The target is acyl carrier protein from Actinomyces graevenitzii.

Target sequence: MAHERSEIVKAIAQIVNEETGVDAARVVEGASFAADLDIDSLDLLSITTRIEEHFNITIADTQATALRTVGEAVDLVASLES

Starting antibody Fv, with its heavy chain (HC) and light chain (LC) each numbered sequentially: VH: EVQLVESGGGLVQPGGSLRLSCAASGFTEYVLFYHWVRQAPGKGLEWVASIDFITGNIYYADSVKGRFTISADTSKNTAYLQMNSLRAEDTAVYYCARAVLGRGDRPIPKMYWGQGTLVTVSS VL: DIQMTQSPSSLSASVGDRVTITCRASQSRDNRFAWYQQKPGKAPKLLIYSGSSLQSGVPSRFSGSRSGTDFTLTISSLQPEDFATYYCQQYYKGRLTFGQGTKVEIK

This is the structural model for those sequences.
Amino acid sequence: MAHERSEIVKAIAQIVNEETGVDAARVVEGASFAADLDIDSLDLLSITTRIEEHFNITIADTQATALRTVGEAVDLVASLES
Amino acid sequence: EVQLVESGGGLVQPGGSLRLSCAASGFTEYVLFYHWVRQAPGKGLEWVASIDFITGNIYYADSVKGRFTISADTSKNTAYLQMNSLRAEDTAVYYCARAVLGRGDRPIPKMYWGQGTLVTVSS
Amino acid sequence: DIQMTQSPSSLSASVGDRVTITCRASQSRDNRFAWYQQKPGKAPKLLIYSGSSLQSGVPSRFSGSRSGTDFTLTISSLQPEDFATYYCQQYYKGRLTFGQGTKVEIK
């Protein structure tokens, strides 16, 4: 089951807000987790676990630790759903 | 048989410098953070500095900002603490702690500690 | 910085007693909270992570709980080997904060 890209962005923005308190409006595809959103590696791992649960996908540790931007997370979800 | 070994401690005069090393071996898990935590004689644990190995972000306690620098060398599995402008209150055992991600540990990483290295800052 | 207020600073108890140690955080949004045991001359040993999860190899007499910003370590039946100092620790946005410690002495 594939989601539209806008649906993926919205879900990730909500997850980031719930896990970190970062305003969902700031969670845009161009945003860097670390540089723009001040999200550290523990937050990022929590976020990726929530993403796995939400989209019913499996994200390998190597994939999770390589994520730098919201857009990359969106790309990863889209790829794993297809 | 994971090992985390600190080195570089010793006796130094106020205003001096030391470089601590923390060598990791035997780990199969992804490293997330290195932390330096110190303990003055008869006192509690005090966090000093952290480096987020994934993002590269670096964090310092206010008491050491501008004087201490944490760094890491991924090719050597080693973290460092460069300590400059040392003061008597920096006297402590310095512990290295390594937070790692293991299978089944997401989102809560495991934490490993070294045995510590003593830094004494005295005239 | 997050402040951690740990109490009591010390206590004496008999083998078999139930022991409770409390930490209050000035702020916290999640369960990234840990308890450590430290014996003299040794590195800290992780007991409880994520507020209530028992670290592998730690006896089940140790437990952790949370109520708001209050975090509690409980030893259900104190053993002679539990003589040590205990520290709470919170992780928040790249920083660690430790409580001031509780020294547990066996009567």

All structures and binding outcomes here are computed predictions, not experimental measurements.

## Round 1: HC position 52

What does HC Asp52Tyr do to a CDR-H2 residue that hydrogen-bonds to both the backbone and side chain of target Ser41?

Result: It is predicted to weaken binding greatly and is dropped. No reliable pose emerges, but a bulky ring is probably a poor substitute for a compact carboxylate here.

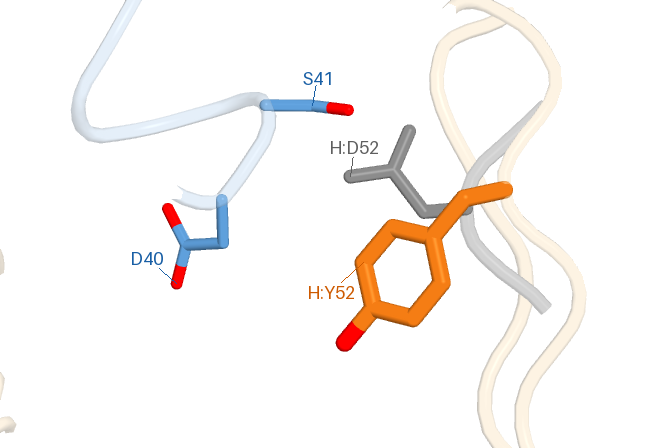
HC Asp52Tyr near target Asp40 and Ser41, with the old side chain gray, the new one orange and target residues blue. These views use one predicted model apiece and draw its polar contacts as dashes; the text follows the consensus of the predictions, so the two can differ.

## Round 2: LC position 32

LC Arg32, in CDR-L1, touches target Leu42, hydrogen-bonds to its backbone and to Ser46, and forms a salt bridge with Asp43. How does Arg32Phe fare?

Result: It ranks about level with the parent sequence, which stays. Phenylalanine keeps only the Leu42 packing, so the polar contacts may be worth less than they appear.

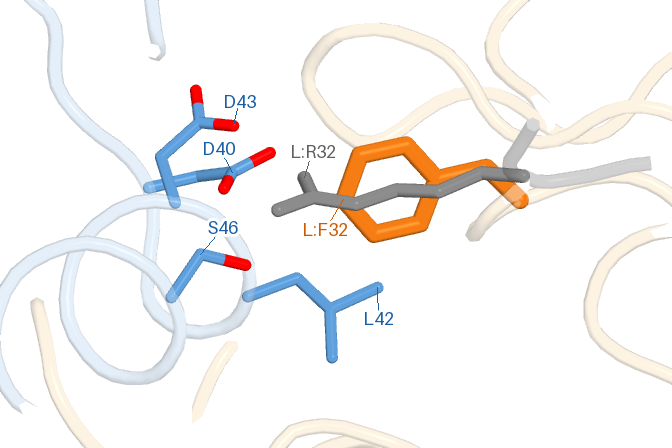
LC Arg32Phe with target Asp40, Leu42, Asp43 and Ser46.

## Round 3: HC position 32

HC Leu32, in CDR-H1, rests against target Leu45. What happens with Leu32Asp?

Result: The design scores below the parent sequence and is discarded. Its pose is uncertain, though a charge likely suits this hydrophobic neighbor poorly, especially on an acidic target.

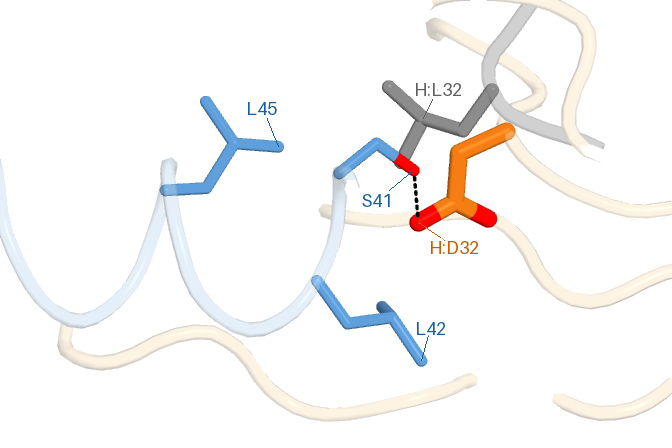
HC Leu32Asp with target Ser41, Leu42 and Leu45.

## Round 4: HC 110 and LC 29

Neither HC Lys110 in CDR-H3 nor LC Arg29 in CDR-L1 touches the target consistently. What is the effect of HC Lys110Leu/LC Arg29Ile?

Result: The pair is predicted to be damaging and is not kept. There is no dependable pose to inspect. Losing two positive charges may reduce attraction to the acidic target, but neither edit can be singled out.

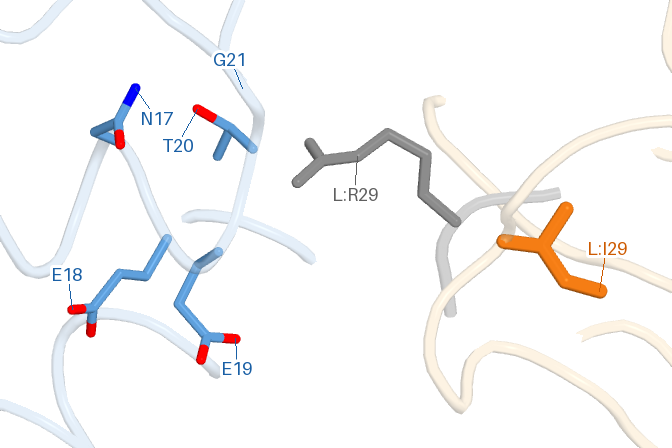
LC Arg29Ile near target Glu18, Glu19 and Thr20.

## Round 5: HC position 33

HC Phe33, in CDR-H1, lies against target Asp40 and Leu42. What comes of adding a hydroxyl with Phe33Tyr?

Result: The edit is predicted to be tolerated, and the parent sequence stays. Tyrosine hydrogen-bonds to Asp40 but gives up the packing, apparently an even trade.

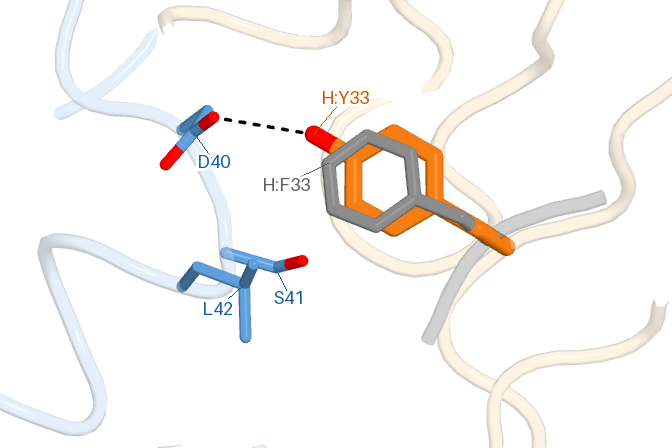
HC Phe33Tyr with target Asp40, Ser41 and Leu42.

## Round 6: HC position 109

HC Pro109, in CDR-H3, presses on target Leu42. How does Pro109Ala compare?

Result: It is predicted to strengthen binding and enters the parent sequence. Alanine only grazes Leu42, but the loop's other contacts shift. HC Arg103 gains a salt bridge to target Asp61, and HC Pro107 reaches Leu45 and Thr49, while HC Arg106 loses its links to Thr48, Glu52 and Ile59. Removing proline's constraint may let the loop settle more favorably.

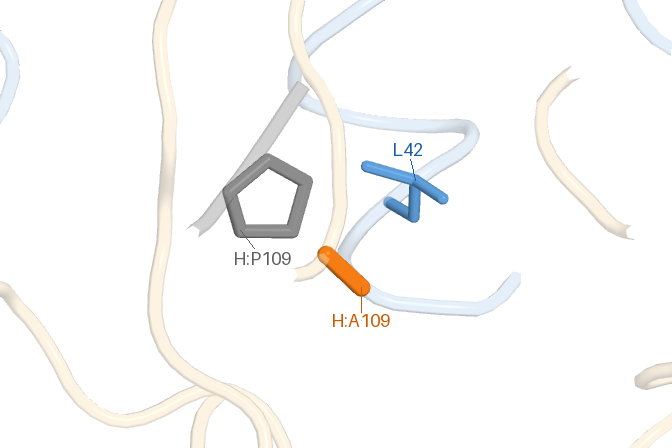
HC Pro109Ala beside target Leu42.

## Round 7: HC 54 and 59

In CDR-H2, HC Ile54 packs against target Ser41 and Thr65 and makes a backbone hydrogen bond to Arg68, while HC Tyr59 has no stable contact. Where does Ile54Arg/Tyr59Glu rank?

Result: It ranks worse, so both edits are dropped. HC Arg54 still touches Thr65 and hydrogen-bonds to Ser41 and the Leu67 backbone, but the Arg68 bond goes. HC Glu59 finds no partner. Either charge could be responsible, one being near the target's Arg68 and the other facing an acidic protein.

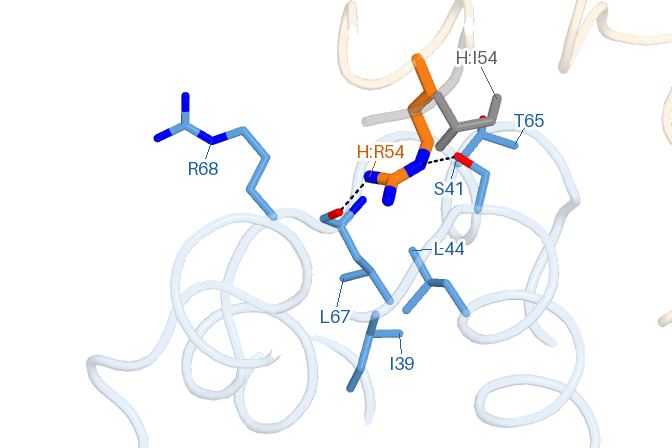
HC Ile54Arg with target Ser41, Thr65, Leu67 and Arg68.

## Round 8: HC 32 and 101

HC Leu32 and the CDR-H3 residue HC Leu101 both lean on target Leu45. What follows from reshaping them with Leu32Ile/Leu101Phe?

Result: The pair is inferior by the score and is set aside. Both residues still meet Leu45, and the phenylalanine also reaches Asp61, while HC Leu55's future site, Thr55, loses touch with Asp40. The contacts offer no clear explanation.

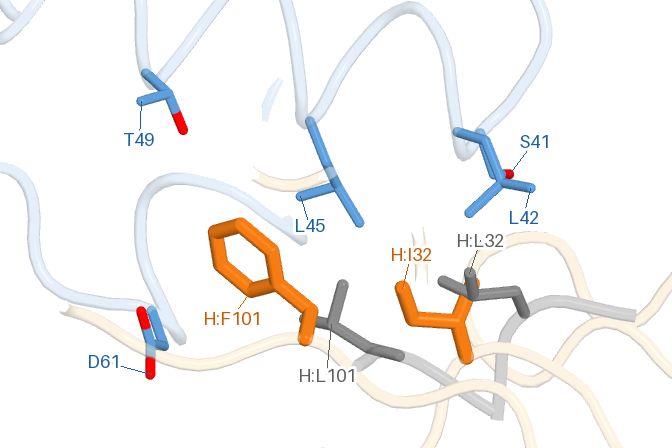
HC Leu32Ile/Leu101Phe with target Leu42, Leu45 and Asp61.

## Round 9: HC 30 and 57

HC Tyr30, in CDR-H1, sits against target Asp61, and HC Asn57, in CDR-H2, just brushes Ala34. What does Tyr30Ile/Asn57Thr change?

Result: The design scores above the parent sequence and replaces it. HC Ile30 packs against Asp61, Thr62 and Thr65, HC Thr57 makes no lasting contact, and HC Arg106 regains Glu52 and the Ile59 backbone. A compact branched side chain may fit the threonines better than a ring, although the credit belongs to the pair.

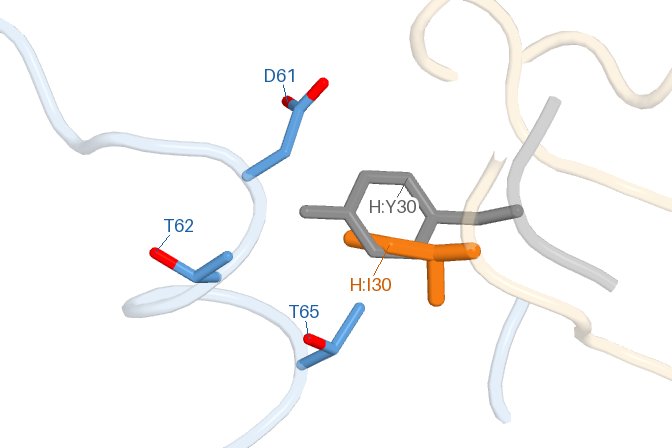
HC Tyr30Ile with target Asp61, Thr62 and Thr65.

## Round 10: HC position 59

HC Tyr59 now makes glancing contact with target Asp40. How does the design respond to Tyr59Pro?

Result: Predicted binding weakens, and tyrosine stays. Proline has no steady contact. Although LC Arg29 and Arg32 gain salt bridges, HC Asp52 loses its bond to the Ser41 backbone, and HC Thr55 leaves Asp40. Proline may distort the strand supporting CDR-H2.

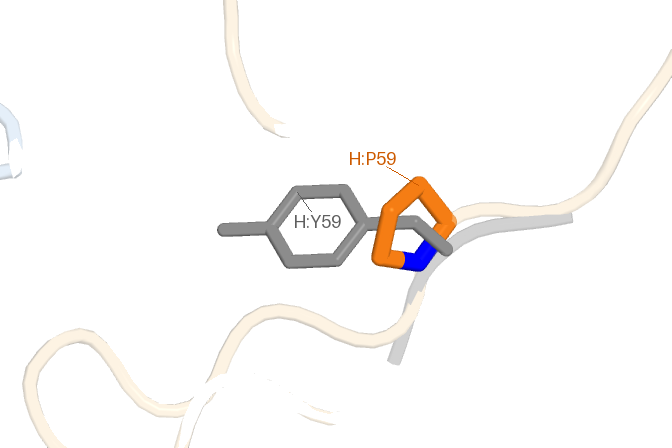
HC Tyr59Pro, with the old binder overlaid on the new pose and no target residue near enough to draw.

## Round 11: HC 54 and LC 94

HC Ile54 lies against target Ser41 and Thr65, while LC Gly94, in CDR-L3, skims Asp40. What about HC Ile54Leu/LC Gly94Asn?

Result: The combination ranks worse and is not carried forward. Leucine keeps both contacts and adds a backbone bond to Arg68, and asparagine only brushes Asp38 and Asp40. Losses elsewhere, including HC Ile30's contact with Thr62, hint at a small shift in fit, but the cause is unclear.

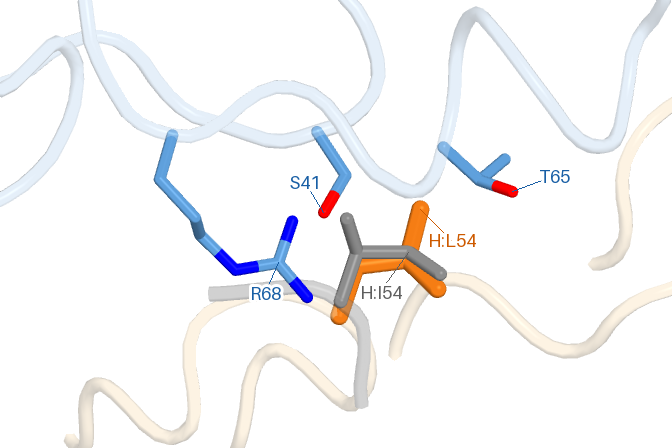
HC Ile54Leu with target Ser41, Thr65 and Arg68.

## Round 12: HC 55 and LC 94

HC Thr55, in CDR-H2, touches target Ala34 and Asp40, and LC Gly94 remains at the edge of Asp40. How does HC Thr55Leu/LC Gly94Pro perform?

Result: It is superior by the score, and both edits join the parent sequence. Leucine extends the packing to Ser41 and Arg68, plausibly filling space that threonine leaves open. Proline has no steady contact but may stiffen its loop, and LC Arg29 gains a salt bridge to Asp43. The two contributions cannot be separated.

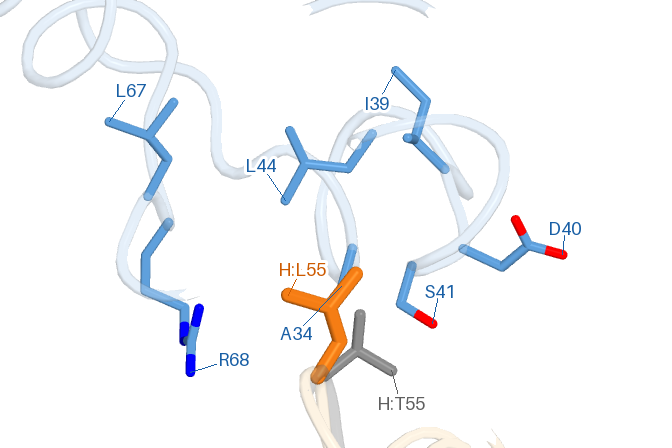
HC Thr55Leu with target Ala34, Asp40, Ser41 and Arg68.

## Round 13: HC position 55

HC Leu55 nestles among target Ala34, Asp40, Ser41 and Arg68. What does Leu55Lys do there?

Result: It scores far below the parent sequence, so leucine stays. Lysine hydrogen-bonds to the backbones of Thr65 and Leu67 but keeps only the Ala34 packing, and HC Ile54 loses its Arg68 bond. The site seems to favor nonpolar bulk over a positive charge beside Arg68.

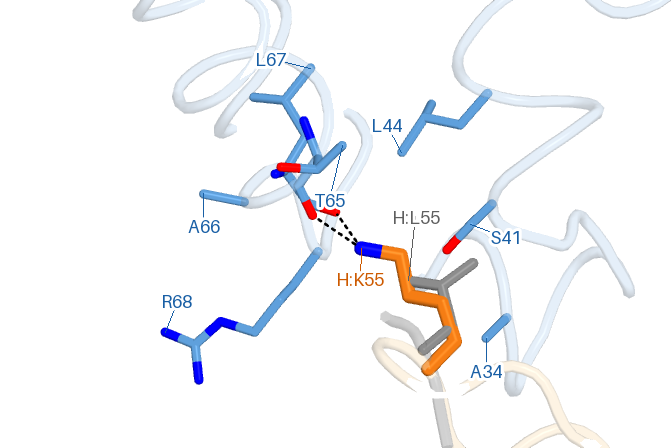
HC Leu55Lys with target Ala34, Thr65, Leu67 and Arg68.

## Round 14: HC 101 and LC 55

HC Leu101 contacts target Leu45 and Asp61, whereas LC Gln55, in CDR-L2, has no regular partner. What is the effect of HC Leu101Val/LC Gln55Asp?

Result: Predicted binding is essentially unchanged, and neither edit is kept. Valine retains Leu45 but not Asp61, and the aspartate stays out of contact. Leu45 may be the partner that matters more.

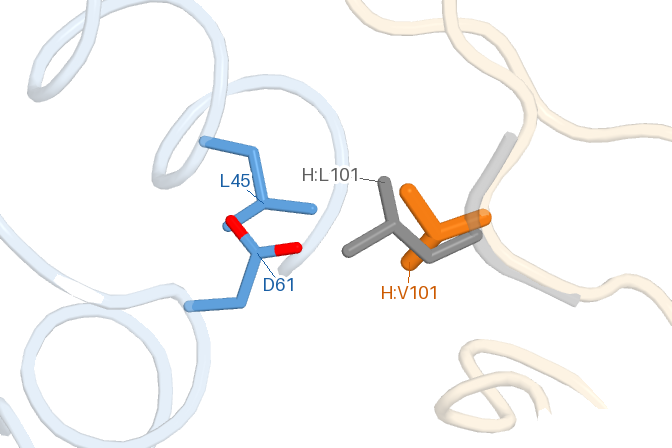
HC Leu101Val with target Leu45 and Asp61.

## Round 15: HC position 100

HC Val100, in CDR-H3, makes no consistent target contact. How does Val100Thr rank?

Result: It ranks alongside the parent sequence, which is retained. Threonine also stays clear of the target, and its similar shape probably leaves the loop undisturbed.

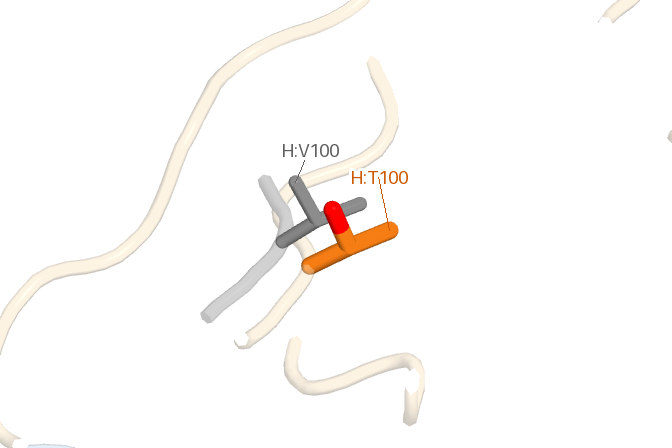
HC Val100Thr, with no target residue close enough to show.

## Round 16: HC 30 and 106

HC Ile30 currently touches target Asp61. HC Arg106, in CDR-H3, forms a salt bridge with Glu53 but also lies against the like-charged Arg50. What comes of Ile30Leu/Arg106Asp?

Result: The pair is predicted to be neutral and is not adopted. Leucine barely reaches Thr65, and aspartate has no stable contact. Relief from repulsion by Arg50 may offset the lost salt bridge.

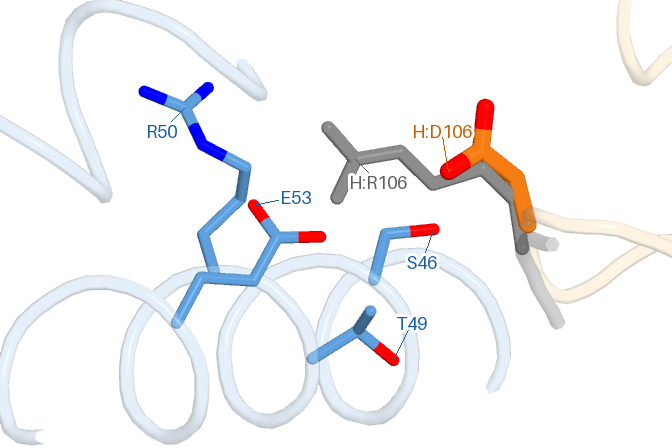
HC Arg106Asp with target Thr49, Arg50 and Glu53.

## Round 17: An aromatic at HC 52

HC Asp52 still hydrogen-bonds to the backbone and side chain of target Ser41. What happens with Asp52Phe?

Result: The edit is predicted to be severely damaging and is rejected. As with tyrosine, no trustworthy pose forms. Phenylalanine cannot supply those bonds and probably crowds the site.

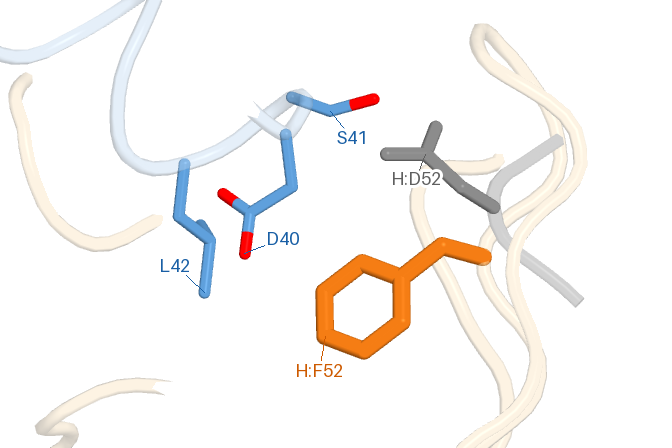
HC Asp52Phe with target Asp40, Ser41 and Leu42.

## Round 18: A hydroxyl at HC 52

What if HC Asp52, with the same bonds to target Ser41, becomes a small polar residue through Asp52Ser?

Result: It ranks far worse, and aspartate stays. Serine preserves both kinds of hydrogen bond, so the contacts explain little beyond some lost packing. Taken together, the three substitutions suggest that the carboxylate's charge or geometry matters.

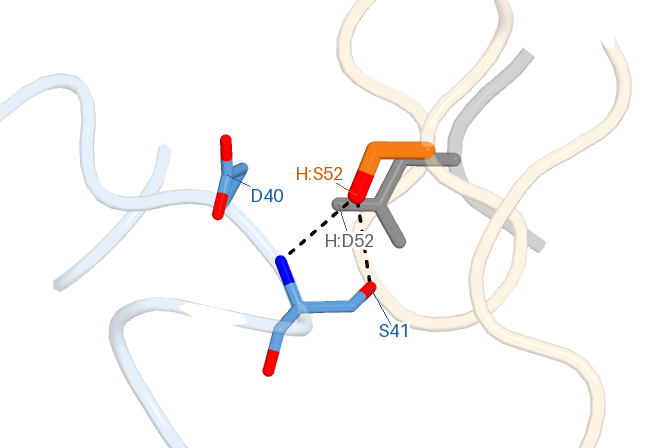
HC Asp52Ser with target Asp40 and Ser41.

## The final design

The best design comes from round 12 and carries HC Tyr30Ile/Thr55Leu/Asn57Thr/Pro109Ala and LC Gly94Pro. It ranks far above the start, with a confidently predicted interface.

Final sequence: VH: EVQLVESGGGLVQPGGSLRLSCAASGFTEIVLFYHWVRQAPGKGLEWVASIDFILGTIYYADSVKGRFTISADTSKNTAYLQMNSLRAEDTAVYYCARAVLGRGDRPIAKMYWGQGTLVTVSS VL: DIQMTQSPSSLSASVGDRVTITCRASQSRDNRFAWYQQKPGKAPKLLIYSGSSLQSGVPSRFSGSRSGTDFTLTISSLQPEDFATYYCQQYYKPRLTFGQGTKVEIK

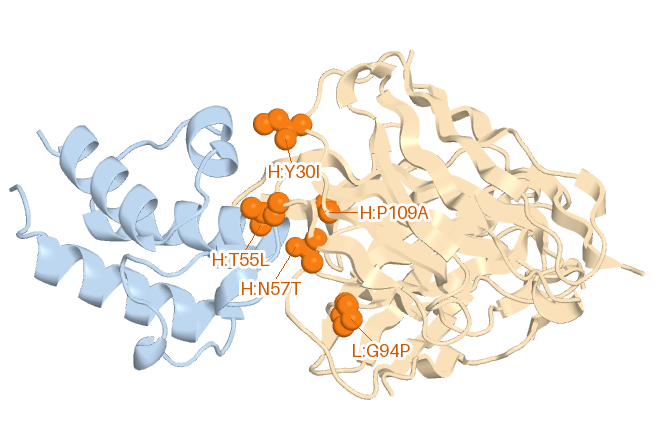
The final complex, with the target pale blue, the binder pale orange and side chains that differ from the start as orange spheres.

## What this target wants

The predictions most strongly favor aspartate at HC 52, facing target Ser41, and leucine at HC 55, between Ala34 and Arg68. They also favor keeping HC Ile54 against Ser41 and Thr65. Hydrophobic side chains at HC 32 and 101 cover target Leu45, an aromatic at HC 33 meets Asp40, and aliphatic HC Ile30 sits by Asp61. Alanine is preferred to proline at HC 109.

Basic residues complement the acidic surface: HC Arg103 pairs with target Asp61, and LC Arg29, Arg32 and Lys93 with Asp43. Not every salt bridge is needed, as designs lacking LC Arg32 or HC Arg106 hold their rank.

The predictions argue against replacing HC Asp52, placing aspartate at HC 32 or lysine at HC 55, introducing proline at HC 59, and removing HC Lys110 and LC Arg29 together. New hydrogen bonds that come at the expense of packing bring no predicted gain.